User: An aspartate on one of the target's helices meets three side chains from a single nanobody loop. The target is a bacterial AlpA family phage regulatory protein: MSELRLYRLADIIGDKKQGIKPIIPVGRSSWYRGVQDGRYPKPVMLTKATPAWRSDEIDALIEKVSQESAAQR

The starting nanobody, numbered sequentially along its chain, is: EVQLVESGGGLVQTGGSLRLSCTASGSLSSLLLIGWYRQVPGTQYELVAGITFSGRLRYEDSVKGRFTISRDNAKNTLYLQMNSLKPEDTGMYYCAGLLFRDFRNSWGQGTQVTVSS

How do they fit together?

Expert: Every structure and outcome here is computed, not measured. The nanobody's CDR2 gathers around that aspartate, Asp59, while CDR3 and the framework follow the target's helix towards Ala70. Hydrophobic CDR side chains also reach the target's Ile23–Pro25 loop. Each variant edits the reference, the best binder so far.

User: In CDR3, Leu99 has no steady partner, while Phe103 rests on the target's Ile24, Pro25 and Val65. Do Leu99→Gln and Phe103→Leu cost any binding?

Expert: No, predicted binding improves, and this becomes the reference. Leu103 keeps Pro25 and Val65, while Gln99 also has no steady partner. The contacts don't explain the gain, and neither edit can be credited alone.

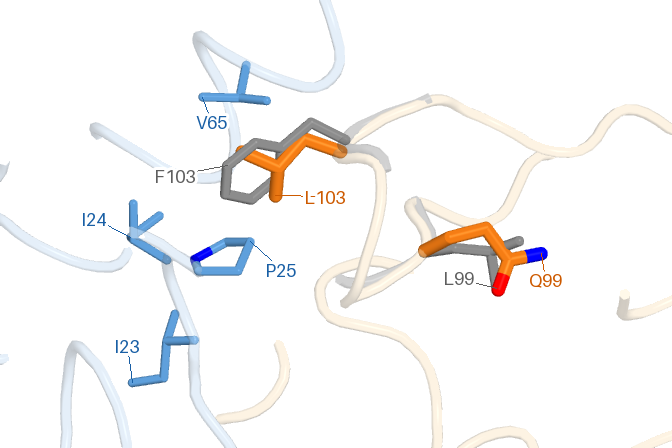
Phe103→Leu and Leu99→Gln, with old side chains gray, new ones orange, and target Ile23, Ile24, Pro25 and Val65 blue. Each close-up shows one of several predicted models, with close polar atoms joined by dashes; only those that persist from model to model count as bonds in the text.

User: If Leu103→Ala, beside the target's Pro25 and Val65, were the only difference, would binding stay the same?

Expert: Yes, roughly, in the prediction, so Leu103 stays. Alanine only grazes the target's Val65 and Ser69, suggesting that bulk here matters little.

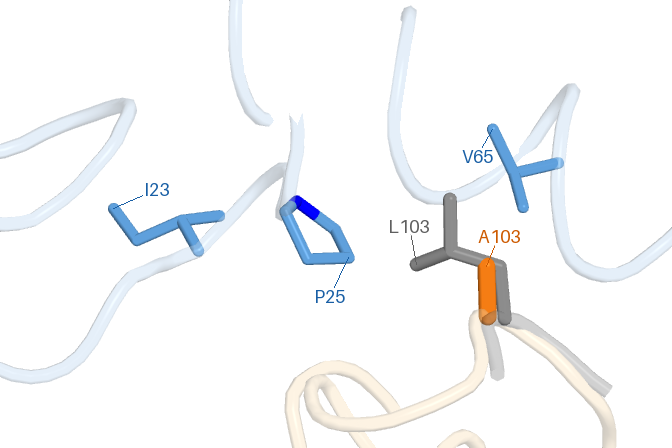
Leu103→Ala near target Ile23, Pro25 and Val65.

User: CDR1's Leu33 touches the target's Ile62, Glu63 and Ser66; CDR2's Arg56 touches target Asp56 and salt-bridges Asp59. Is the Leu33→Ile, Arg56→Tyr variant worse?

Expert: Yes, it is predicted to be worse. Ile33 loses Ser66, and Tyr56 trades the aspartates for a hydrogen bond to the target's Glu3 backbone. Framework Tyr37 also loses its backbone bonds to the helix, so either edit may disturb the fit.

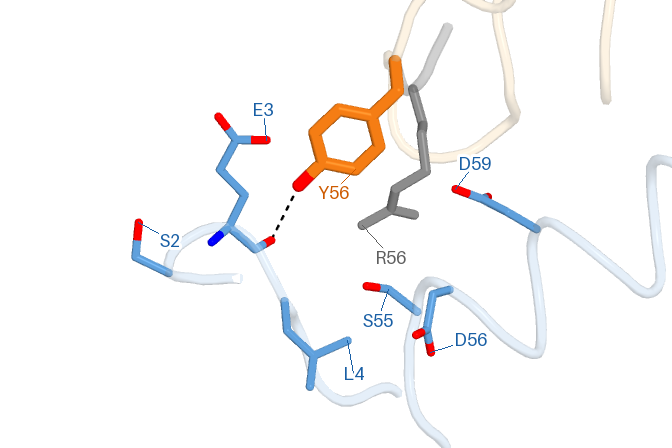
Arg56→Tyr near target Glu3, Asp56 and Asp59.

User: CDR2's Gly55 just brushes the target's Ser2. Does Gly55→His cost anything?

Expert: No, predicted binding holds, and the reference stands. Histidine also just brushes Ser2, so there seems to be room but little to grip.

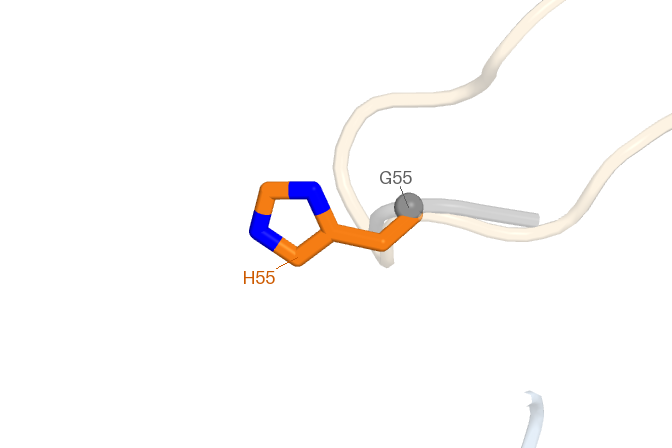
Gly55→His, with no target residue close enough to draw.

User: CDR2's Thr52 sits against the target's Asp59 and hydrogen-bonds to it. With only Thr52→Lys, would binding be unchanged?

Expert: No, it is expected to fall. Lysine gains a salt bridge to target Glu63 but loses the Asp59 hydrogen bond. A short hydroxyl side chain probably fits better.

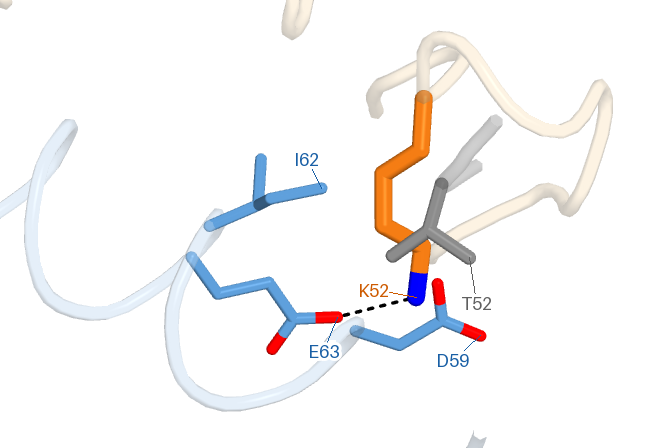
Thr52→Lys near target Asp59, Ile62 and Glu63.

User: Binder Arg56 lies against the target's Asp56 and Asp59, salt-bridging the latter. Is Arg56→Ser worse?

Expert: No, it is predicted to be better and becomes the reference. Serine still touches Asp59, and binder Arg58 now lies against target Glu63. A small residue may let its neighbours settle, outweighing the lost salt bridge.

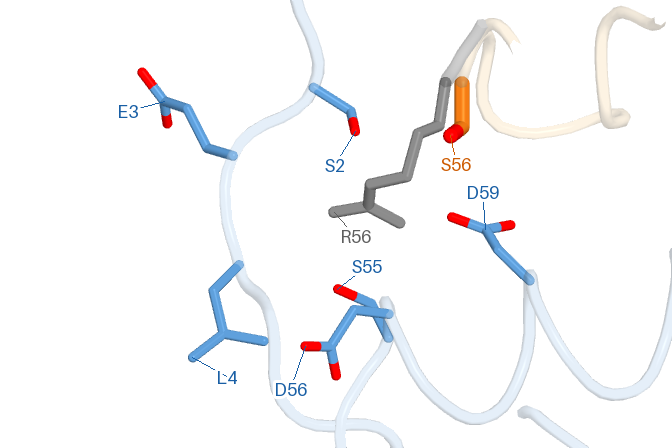
Arg56→Ser near target Ser55, Asp56 and Asp59.

User: CDR2's Ser54 hydrogen-bonds to target Asp59, and CDR3's Arg104 skims target Ser69. Do Ser54→Lys and Arg104→Ser cost binding?

Expert: Yes, the predicted loss is large. No reliable bound arrangement emerges, and the two edits' effects can't be separated.

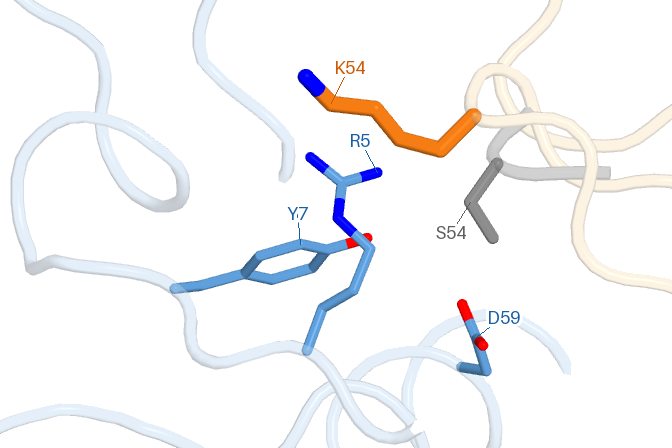
Ser54→Lys near target Arg5, Tyr7 and Asp59.

User: CDR2's Arg58 salt-bridges target Glu63, and CDR3's Asn105 hydrogen-bonds to target Ser66 and Ser69. Would binding be the same with Arg58→Ser and Asn105→Leu?

Expert: No, modelled binding decreases. Ser58 keeps a hydrogen bond to Glu63, without the charge pairing. Leu105 lies along the helix and keeps its backbone bond to Ser69, but it and binder Tyr37 lose bonds around Ser66. Either polar loss could matter.

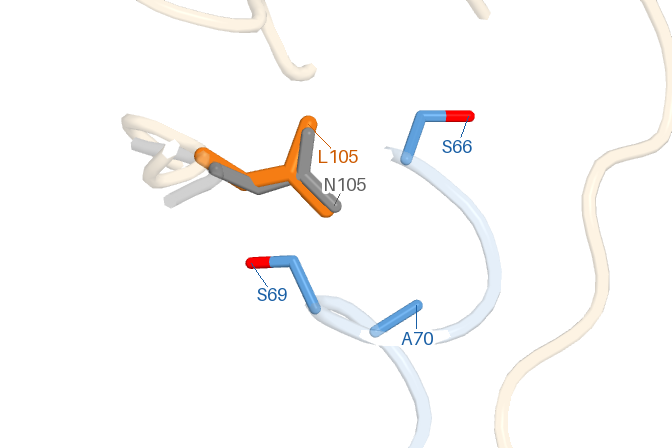
Asn105→Leu near target Ser66, Ser69 and Ala70.

User: Is Arg58→Ser alone, at that Glu63 salt bridge, worse than the reference?

Expert: Yes, far worse in the prediction, with no dependable placement on the target. The charge pair probably anchors the binder. Why the variant that also has Leu105 suffers less is unclear.

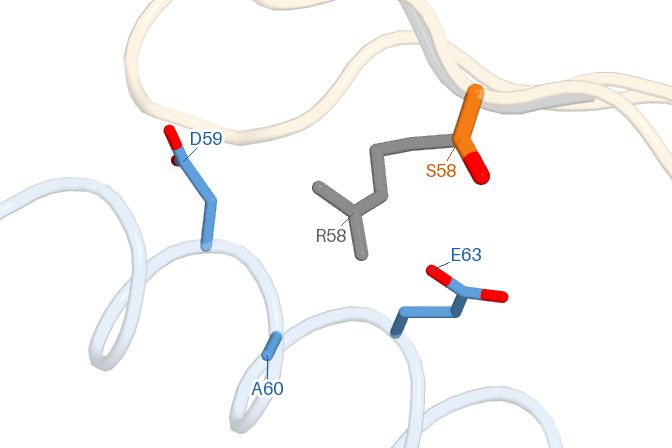
Arg58→Ser laid onto the earlier design's pose, near target Asp59, Ala60 and Glu63.

User: CDR1's Leu32 touches the target's Ile23 and Ile62, while Arg58 pairs with its Glu63. Is there a cost to Leu32→Ser with Arg58→Lys?

Expert: Yes, predicted binding drops. Ser32 loses Ile23, and Lys58 hardly reaches Glu63. Lysine keeps the charge but may lack arginine's reach, though the lost hydrophobic contact could equally be responsible.

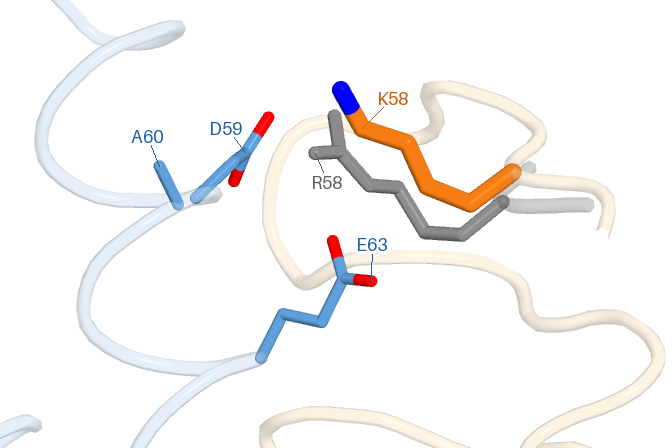
Arg58→Lys near target Asp59, Ala60 and Glu63.

User: Binder Ser56 rests against target Asp59. Would Ser56→Lys leave binding as it is?

Expert: No, computed binding weakens. Lysine turns to the target's Ser2, and binder Arg58 fits less closely against Glu63. As with arginine here, a long side chain seems to unsettle its neighbours.

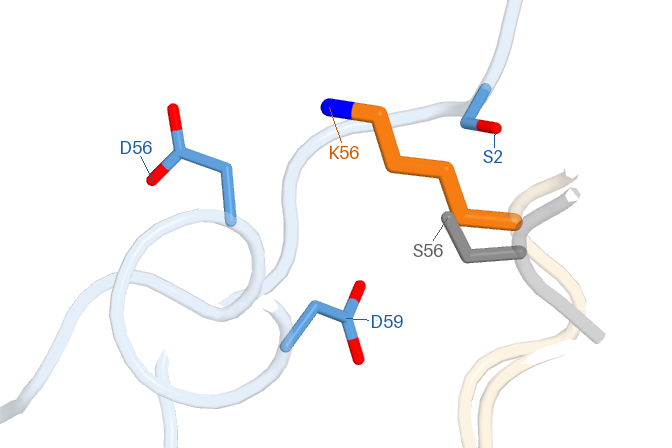
Ser56→Lys near target Ser2, Asp56 and Asp59.

User: In CDR2, Phe53 covers the target's Ile23 and Ile62, while Leu57 has no lasting contact. Is the Phe53→Val, Leu57→Met variant worse?

Expert: No, the predictions are comparable, and the reference stays. Valine only grazes both isoleucines and methionine finds no partner, so the ring appears dispensable in this pairing.

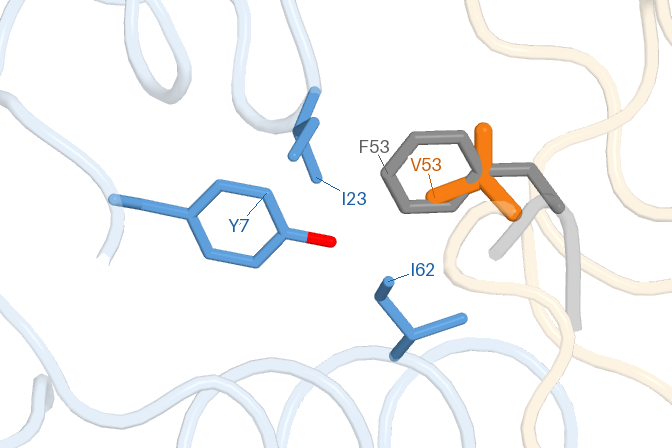
Phe53→Val near target Tyr7, Ile23 and Ile62.

User: With Phe53 on those isoleucines and Arg104 skimming target Ser69, do Phe53→Leu and Arg104→Leu cost anything?

Expert: Yes, predicted binding falls sharply, leaving no trustworthy complex. Since valine is tolerated at 53, suspicion falls on position 104, but this pair can't settle it.

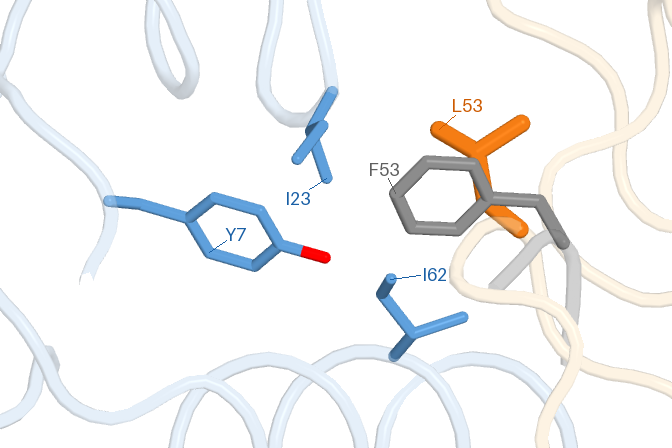
Phe53→Leu near target Tyr7, Ile23 and Ile62.

User: If Ser54→Asn, at the hydrogen bond to target Asp59, were the sole change, would binding hold steady?

Expert: Yes, it is modelled as about equal, so serine stays. Asparagine keeps that bond and adds one to target Tyr7, a reminder that extra contacts needn't improve a design.

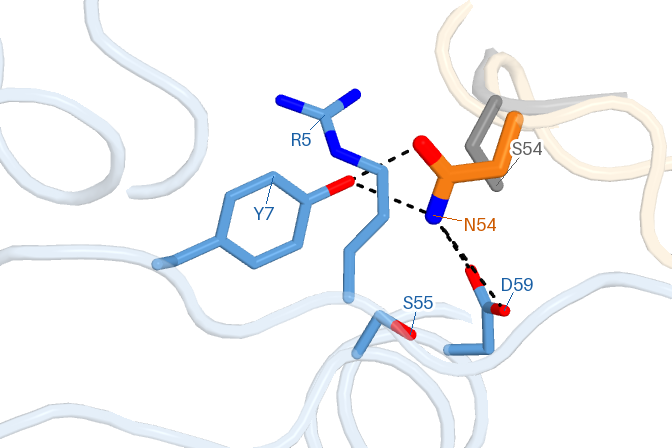
Ser54→Asn near target Tyr7, Ser55 and Asp59.

User: Binder Leu32 nestles against target Ile23 and Ile62. Is Leu32→Tyr worse?

Expert: Yes, far worse by prediction, with no convincing bound position. The larger, hydroxyl-tipped ring may not fit this hydrophobic spot.

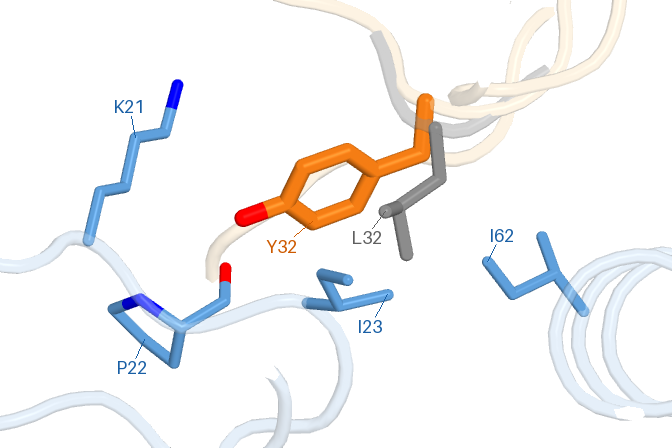
Leu32→Tyr near target Pro22, Ile23 and Ile62.

User: Binder Arg104 makes only glancing contact with target Ser69. Does Arg104→Leu alone cost binding?

Expert: Yes, the computed loss is large, and no reliable complex forms. This edit could by itself account for its pairing with Phe53→Leu faring badly. The contacts don't explain it; arginine may support CDR3's shape or complement the acidic site.

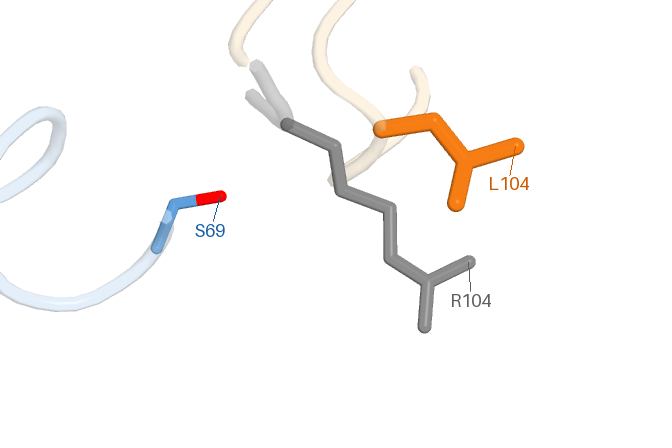
Arg104→Leu near target Ser69.

User: Binder Leu57 has no steady partner, and CDR3's Leu98 lies on target Val65 and Ser66. Would binding be the same with Leu57→Lys and Leu98→Asn?

Expert: No, it is expected to fall steeply, with no credible docking. A polar amide plausibly suits Val65 poorly, but the lysine may contribute too.

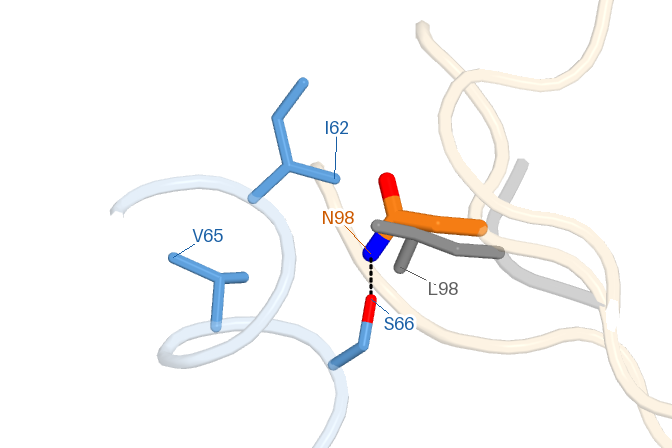
Leu98→Asn near target Ile62, Val65 and Ser66.

User: Binder Ser54 hydrogen-bonds to target Asp59. Is Ser54→Arg worse?

Expert: No, predicted binding is better, and this becomes the reference. Arginine salt-bridges Asp59 and hydrogen-bonds to the target's Ser2, Tyr7, Ser55 and Glu3 backbone, while binder Ser56 gains a bond to Asp59. Its guanidinium group probably links more partners than asparagine or lysine can, although lysine appears here only alongside an Arg104 edit.

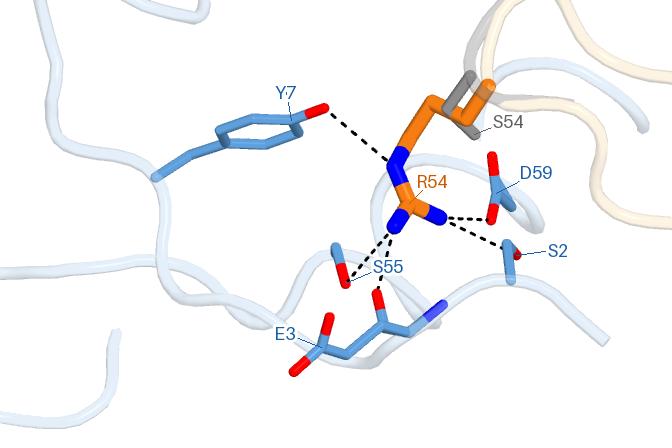
Ser54→Arg near target Ser2, Glu3, Tyr7, Ser55 and Asp59.

User: Which design is best overall?

Expert: That last variant, carrying Ser54→Arg, Arg56→Ser, Leu99→Gln and Phe103→Leu. It is predicted to bind far better than the start, with moderate confidence in the interface. Its sequence is: EVQLVESGGGLVQTGGSLRLSCTASGSLSSLLLIGWYRQVPGTQYELVAGITFRGSLRYEDSVKGRFTISRDNAKNTLYLQMNSLKPEDTGMYYCAGLQFRDLRNSWGQGTQVTVSS

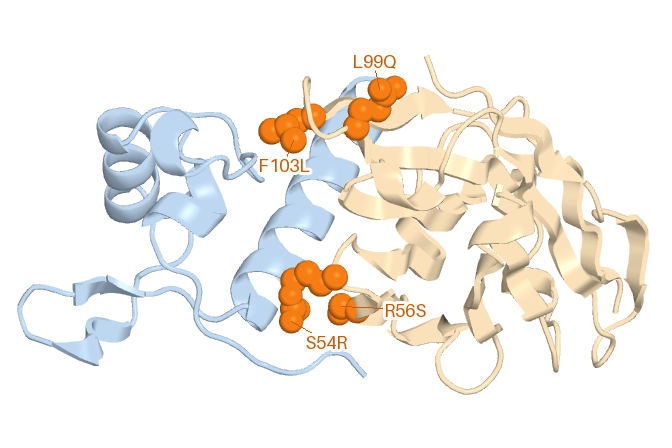
The final complex, with target pale blue, binder pale orange, and side chains that differ from the start as orange spheres.

User: What does this target want from a binder?

Expert: The predictions favor surrounding the target's Asp59 with arginine at binder position 54 and short hydroxyl side chains at 52 and 56, while Arg58 pairs with target Glu63. They favor leucine at 32 against target Ile23 and Ile62 and, less certainly, at 98 against Val65. Further along, binder Tyr37 and Asn105 hydrogen-bond around target Ser66, and framework Tyr45 and Trp107 meet Arg73, though none of these is tested alone.

Binder positions 55 and 103, and probably 53, allow some freedom. The predictions argue against lysine at 52 or 56, tyrosine at 32, and replacing Arg58 or Arg104, however little the latter touches the target.